# Edits to a minibinder against ribulose-phosphate 3-epimerase

The target was bacterial ribulose-phosphate 3-epimerase.

Target sequence: MITVHVEAEHDVAETLRRIREAGCQAGLALNPATPFEAAIPFLDQIDLLLCMTVVPGFGGQAFMAEVLPKISAAAAYRDQHGLSYHIEVDGGIVTETAGRCGQAGANVMVAGSSTFRAPDMAAAVAQIREA

Starting binder sequence: NLRRLIERLRKEIYSRGVSIKPPGASPFDGSPVWGVIKLDGKWLFVYASRDEAEILYSSDSFDEAFDRFLDYVKRDLPPYL

Computed backbone of the complex, before any changes:
Amino acid sequence: MITVHVEAEHDVAETLRRIREAGCQAGLALNPATPFEAAIPFLDQIDLLLCMTVVPGFGGQAFMAEVLPKISAAAAYRDQHGLSYHIEVDGGIVTETAGRCGQAGANVMVAGSSTFRAPDMAAAVAQIREA
Amino acid sequence: NLRRLIERLRKEIYSRGVSIKPPGASPFDGSPVWGVIKLDGKWLFVYASRDEAEILYSSDSFDEAFDRFLDYVKRDLPPYL
């Protein structure tokens, strides 16, 4: 999968088209400050939307809870429009923050050297909510 | 120095770049990444890991740098990446 940041200074739509024509899956990434609406023109061309939950870089940055509404908007838009992209989060992901992202609609979690899948997340979120 | 260069390249890749990485790789663990970024007015096809950085191609044109990136992905990287 080749991932393109929506904030990039090239023609993102053309780049996504070229990725898919090459036989690769296409991802679109949003930095924390970038609104979900910036992704809308591209959502029918992607297999995965990445919502960064920290500002990109090395080091232990804290999870930015203000990204959660963006995740929810992406999930709602996908469902309302019959789209099928995965929603991934990356940055400050541990069991607790993964549960919060899962409730918002994320189904792919990047936690250091591991990634959680939607079935694992849904189960973890359900257990937390039942308390 | 090399550490600062690696950090700069990785920051650009993960904030504004086009990238390919292994499944489950994180920007926070120094995992290898290939990308196309704009730096100092040039479009660069680059590789970065925890201890290494390499500029594989440089151009004034995004399309030329991206062409090199795609050719590399199709010919030299495993197809599951």

All structures and binding outcomes were computational predictions, and none was measured experimentally.

## 1. F28R and F62Y

The F28R/F62Y variant was predicted to bind about as well as the starting design, which remained the reference. In a binder loop, F28 had packed against target M52, V54, D90 and G91, whereas arginine only grazed target V55, G57, F58 and S113. In binder helix 2, Y62 kept the packing on target H10 and T15 and added a hydrogen bond to T15. Binder K21 and P23 gained contacts with target M1, while binder I20 left target I2. Gains and losses may have cancelled.

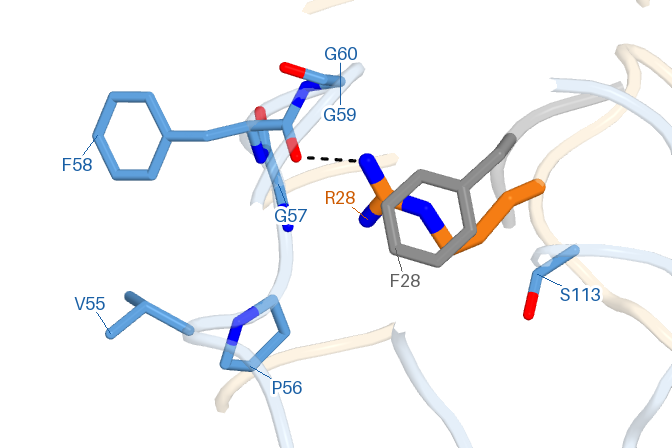
F28R near target V55, G57, F58 and S113, with the old binder laid onto the new pose, the old side chain gray, the new one orange and target residues blue. Dashes in these pictures mark polar contacts in a single prediction; the discussion ignores those that don't recur across predictions.

## 2. G17L and F69Y

With G17L and F69Y in place, predicted engagement was far worse than for the reference. Binder loop residue G17 had formed a backbone hydrogen bond with target H5, and F69 in helix 2 had packed on target I2. The candidate could not be placed reliably. Leucine may have strained a loop suited to glycine, or the tyrosine hydroxyl may have disturbed a nonpolar contact.

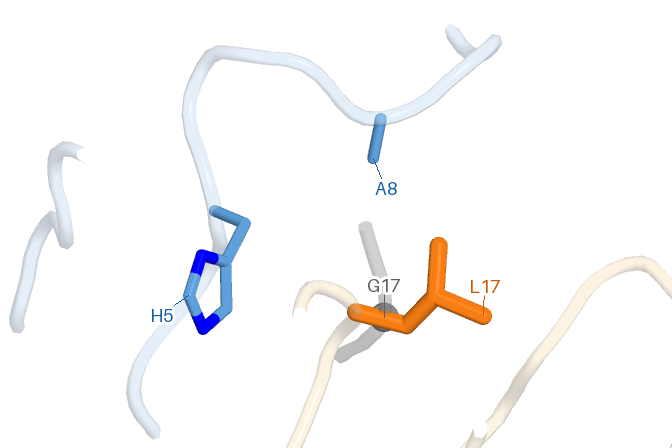
G17L with target H5 and A8.

## 3. S15E and R16E

In a word, the prediction for S15E with R16E was worse. The backbone of S15, in binder helix 1, had hydrogen-bonded to target H5 and N31, while loop residue R16 brushed target H5, E7 and A8. No dependable pose emerged, although repulsion between the new glutamates and target E7 was a plausible cause.

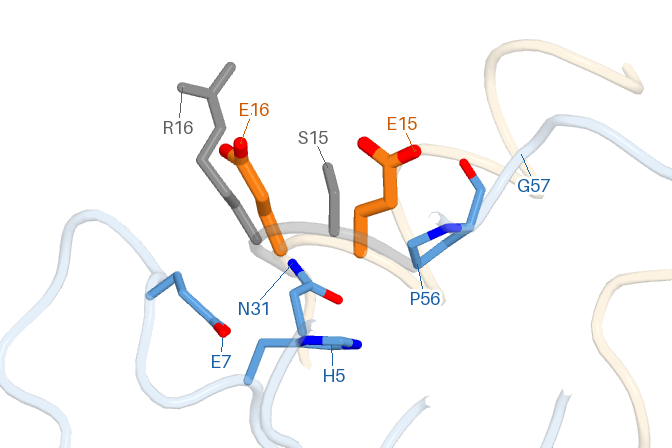
S15E and R16E with target H5, E7, N31, P56 and G57.

## 4. W43L and D67W

The W43L/D67W variant was predicted to bind far worse than the reference. W43, in binder strand 3, had lain against target E9 and H10, and D67, in helix 2, had formed a salt bridge with target R18. The candidate's position was uncertain. Losing the broad ring, replacing the charge with bulk, or both could have been responsible.

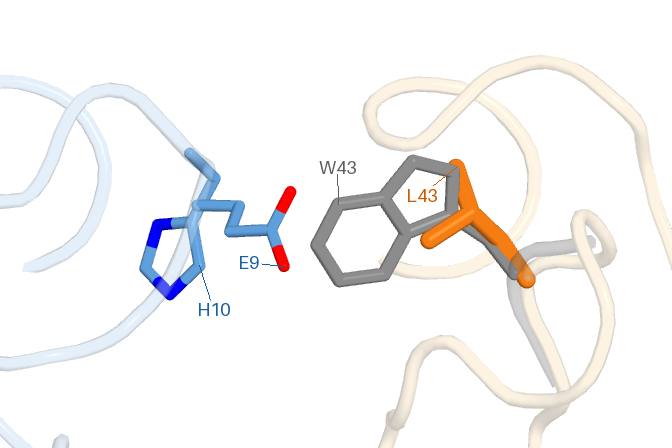
W43L with target E9 and H10, the variant laid onto the earlier design's pose.

## 5. I13Y

With I13Y in place, the target was predicted to be engaged less well than by the reference. I13, in binder helix 1, had made only marginal contact with target H5, and the candidate had no reliable pose. The contacts did not explain the decline, though the larger ring may have upset the binder's own packing.

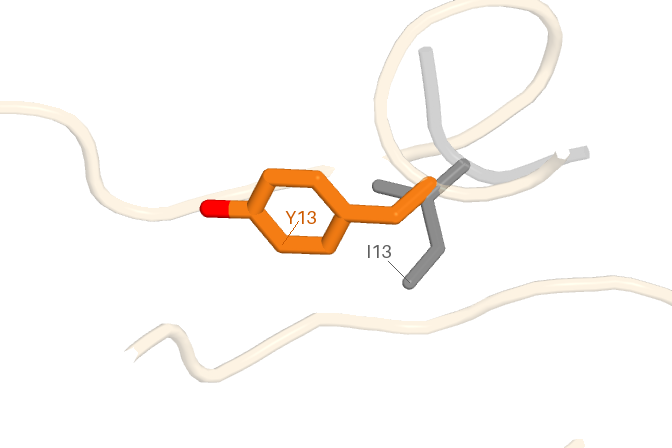
I13Y, with no target residue close enough to be drawn.

## 6. P27A

Put briefly, P27A was far better in predicted binding, and this candidate became the reference. Proline in this binder loop had rested against target D90, whereas alanine hydrogen-bonded to it through the backbone. Binder S26 also gained a hydrogen bond to D90, and binder I20 gained packing on target M1. Unlike proline, alanine has a backbone NH to offer a carboxylate, which probably helped the loop settle around D90.

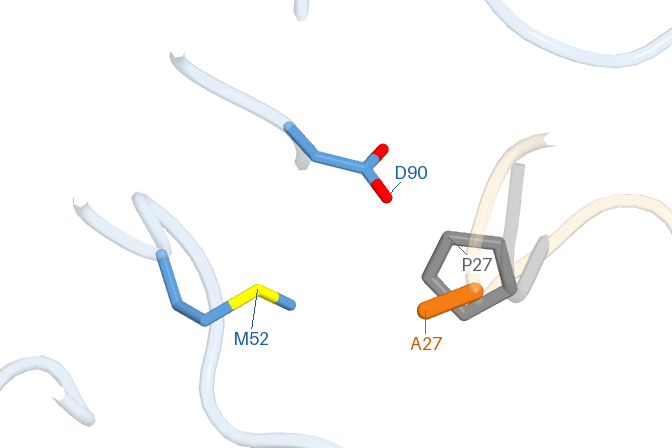
P27A with target M52 and D90, the old binder laid onto the new pose.

## 7. D76N and P79E

The D76N/P79E variant was predicted to bind better, and both edits joined P27A in the reference. Neither position 76, in binder helix 2, nor 79, in the terminal loop, contacted the target steadily before or after. However, binder Y80 gained a backbone hydrogen bond with target M1, and binder L81 gained packing on target I2 and C24. Removing proline may have freed the tail to reach these residues, but neither edit was tested alone.

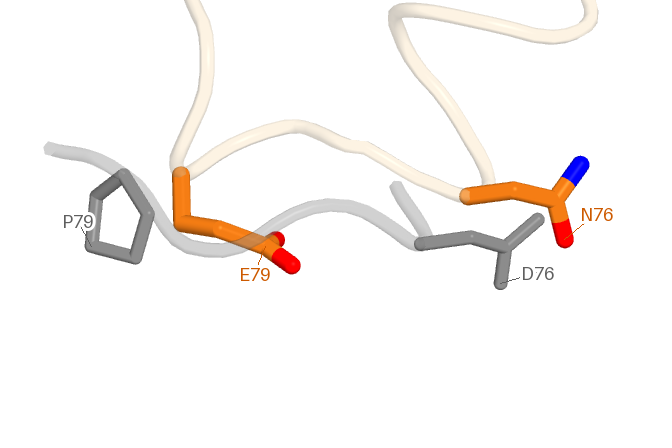
D76N and P79E, with no target residue close enough to be drawn.

## 8. R16S and F62I

With R16S and F62I in place, modelled engagement was worse than for the reference. Serine in the binder loop still brushed target H5 and A8 but no longer reached the acidic E7 and E9. In helix 2, isoleucine kept the contact with target H10 but lost T15. Binder V18 also left H10, although binder K38 gained packing on E9. Either the missing positive charge or the missing ring could have mattered.

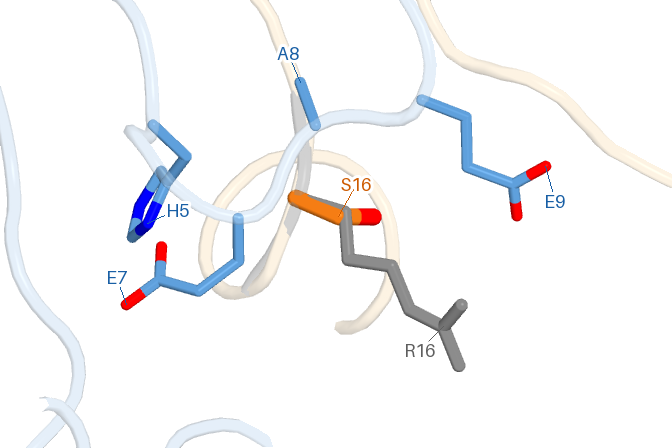
R16S with target H5, E7, A8 and E9.

## 9. K74L

The predicted effect of K74L was, in a word, neutral, and the reference was kept. Lysine in binder helix 2 had only skimmed target A22, and leucine skimmed A22 and C24, while binder L81 lost its packing on target I2. The position seemed too peripheral to reward a hydrophobic residue.

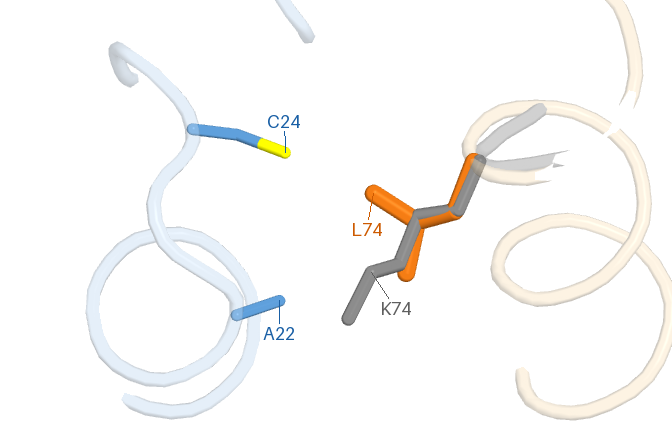
K74L with target A22 and C24.

## 10. S26T and F66M

The S26T/F66M variant was expected to bind worse than the reference. Binder loop residue T26 preserved the hydrogen bond to target D90 and added packing on A111 and G112. In helix 2, M66 met target T15, R18 and I19, as phenylalanine had. Binder L70 lost target A22 and binder L81 lost target I2. The contacts gave no clear cause, but flexible methionine may have fitted less snugly, or branched threonine may have strained the loop.

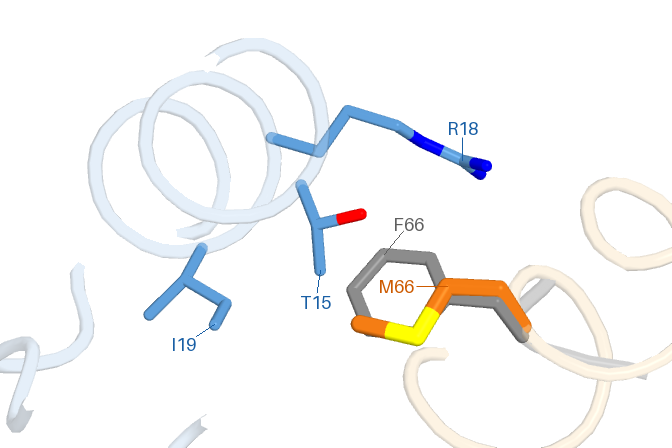
F66M with target T15, R18 and I19.

## 11. K11F and L70M

With K11F and L70M in place, predicted engagement roughly matched the reference, and neither edit was kept. In binder helix 1, F11 added target P56 to the G57 contact made by lysine. In helix 2, residue 70 switched from target A22 to I2, while binder I20 lost target M1. Nonpolar contact appeared to be redistributed without net benefit.

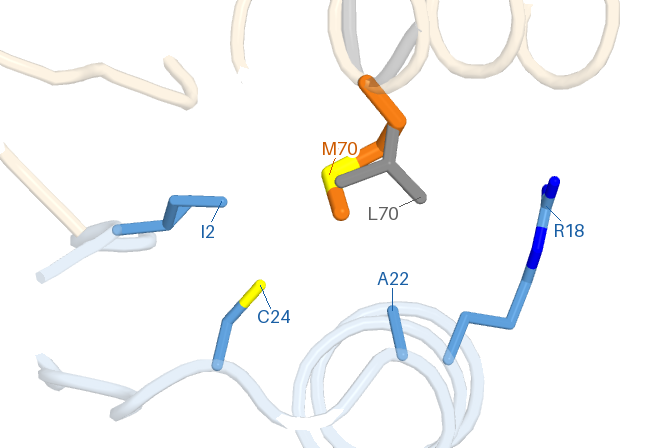
L70M with target I2, R18, A22 and C24.

## 12. L81F

The prediction for L81F came down to neutral, leaving the reference unchanged. The binder's terminal leucine had made a backbone hydrogen bond with target M1 and packed on I2 and C24. Phenylalanine instead lay against target A22, G23 and C24, apparently an even trade.

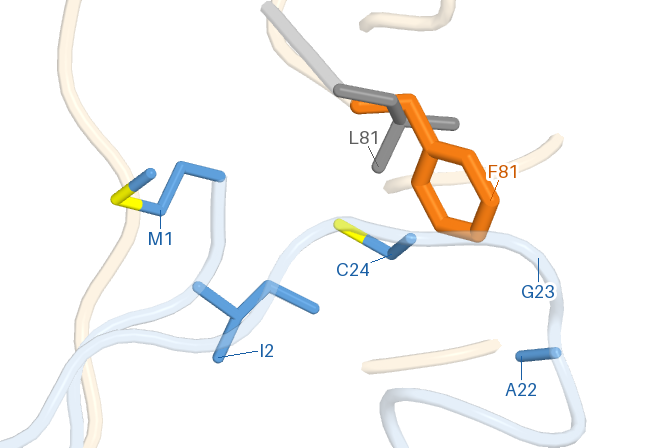
L81F with target M1, I2, A22, G23 and C24.

## 13. Y14V and S19Y

The Y14V/S19Y variant was predicted to bind worse than the reference. In binder helix 1, valine retained the backbone hydrogen bond to target H5 but lost tyrosine's packing on target P56. In strand 1, Y19 retained backbone pairing with target T3 and added packing on T3 and H5, while binder I20 lost target I2. The loss of ring packing at P56, or crowding along the strand, may have outweighed the gains.

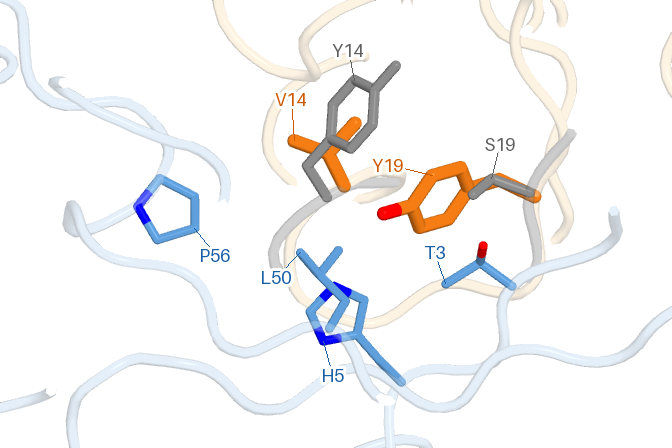
S19Y and Y14V with target T3, H5, L50 and P56.

## 14. I20K and Y80E

With I20K and Y80E in place, computed engagement fell below that of the reference. In binder strand 1, lysine kept the contact with target I2 but lost M1. In the tail, E80 lost the backbone bond with M1, and binder L81 no longer packed on target I2 or C24. New contacts from binder V73 and K74 did not compensate. Charged residues probably suited this largely nonpolar patch poorly.

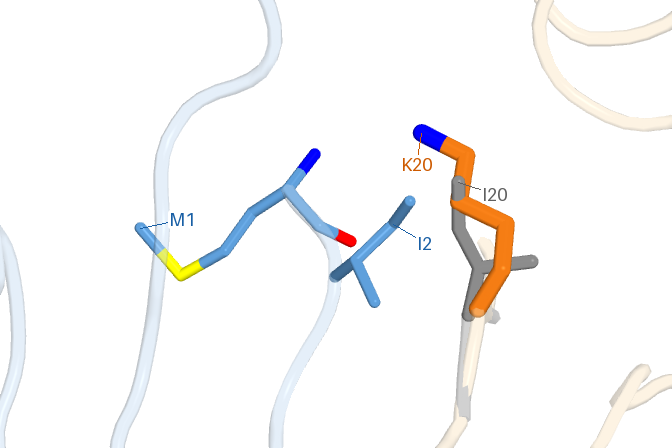
I20K with target M1 and I2.

## 15. D63S

In a word, D63S was predicted to be neutral, and it was not carried forward. In binder helix 2, the salt bridge to target R18 became a hydrogen bond. That may have sufficed because binder D67 still paired with the same arginine.

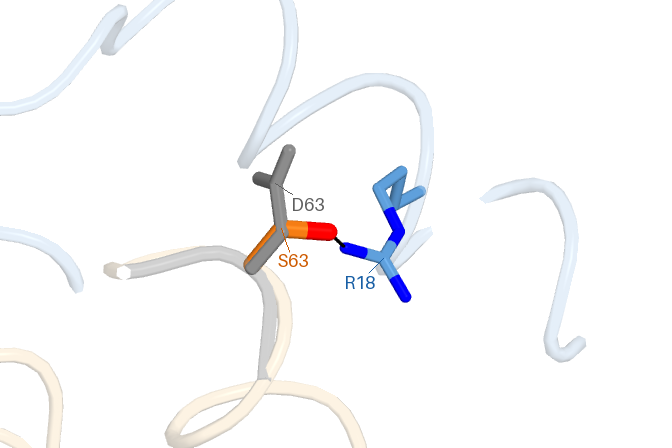
D63S with target R18.

## 16. D63E and K74N

The D63E/K74N variant was predicted to bind about equally, so the reference stood. In binder helix 2, the longer glutamate gave up the salt bridge and only grazed target R18, and N74 lost lysine's faint contact with target A22. Packing of binder L70 on A22 and binder L81 on target I2 also disappeared, suggesting that these contacts were dispensable.

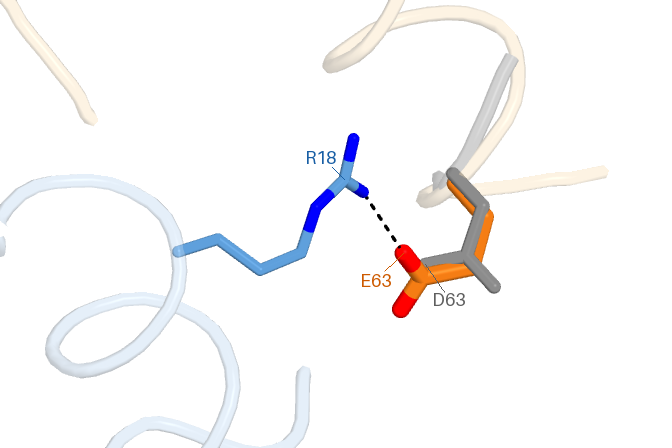
D63E with target R18.

## 17. G17Q and F69L

With G17Q and F69L in place, the target was predicted to be engaged far less well than by the reference. No trustworthy pose showed what became of the binder loop's backbone bond with target H5 or the helix 2 packing on target I2. As in candidate 2, both positions changed together, so a need for glycine at 17 could not be separated from a need for phenylalanine at 69.

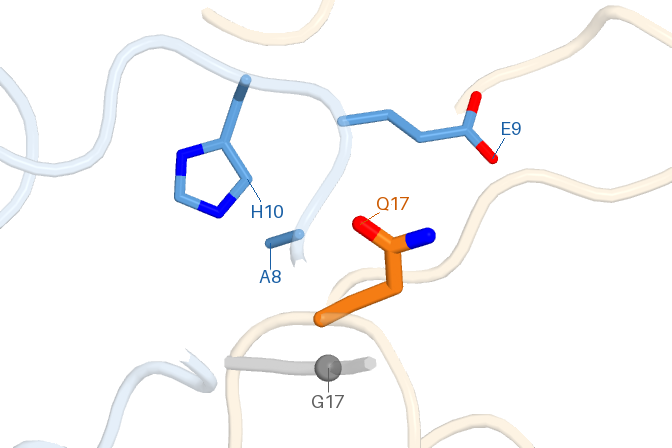
G17Q with target A8, E9 and H10.

## 18. A25L and L81M

Neutral best summed up the prediction for A25L with L81M, and neither edit was retained. Binder loop residue 25 hardly reached target V110 as either alanine or leucine. Terminal M81 kept the backbone bond with target M1 and the packing on C24 but lost I2, a loss perhaps offset by binder K74 settling against target A22.

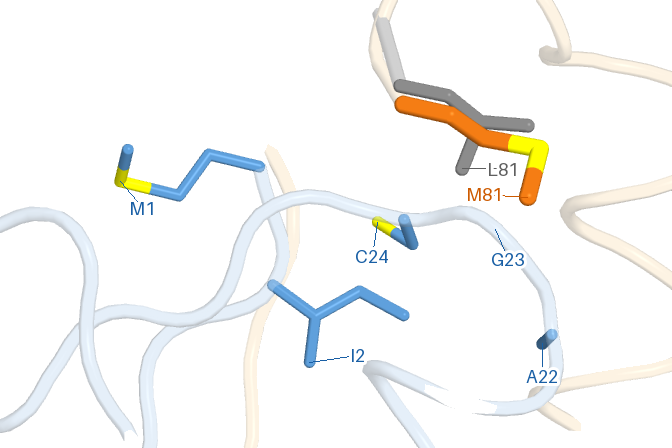
L81M with target M1, I2, A22, G23 and C24.

## Final design and target preferences

The best design was candidate 7, carrying P27A, D76N and P79E. It was predicted to bind far better than the starting design, with a confidently modelled interface.

Final binder sequence: NLRRLIERLRKEIYSRGVSIKPPGASAFDGSPVWGVIKLDGKWLFVYASRDEAEILYSSDSFDEAFDRFLDYVKRNLPEYL

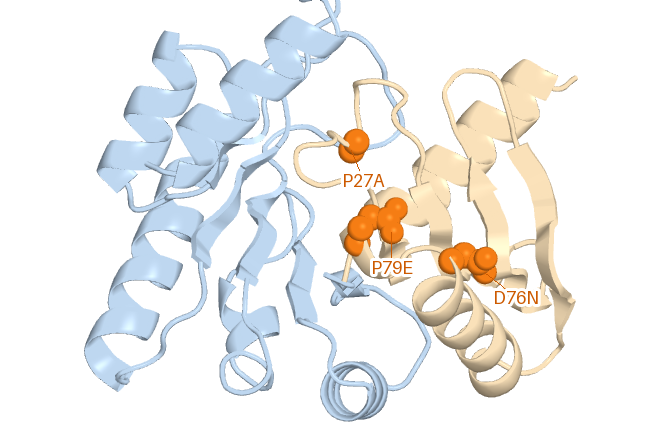
The whole final complex, with the target pale blue, the binder pale orange and side chains that differ from the start as orange spheres.

The predictions favored a binder that offered its backbone for hydrogen bonding: residues 14, 15, 17 and 19 to target H5 and T3, residue 27 to target D90, and residues 80 and 81 to target M1. Alanine in place of proline at 27, beside the hydrogen-bonding S26, gave the clearest gain. N76 and E79 helped as a pair, apparently by repositioning the tail.

Around these bonds, the favored design placed aromatic binder residues Y14 on target P56, W43 and F62 around target H10, F66 on target T15, R18 and I19, and F69 on target I2. Nonpolar binder V18, I20 and L81 covered the target's N-terminal segment, while binder K38 and D67 complemented the charges of target E9 and R18. Binder positions 11, 25, 28, 63, 70, 74 and 81 tolerated the substitutions tried without net gain, as did 62 when it stayed aromatic.

The predictions argued most strongly against replacing G17 with F69 also changed, or W43 with D67 also changed. They also disfavored tyrosine at binder position 13, glutamates at 15 and 16, charges at 20 and 80, and the pairs that removed a ring at 14, 62 or 66. Apart from I13Y, these cautions rested on paired edits whose individual effects remained unresolved.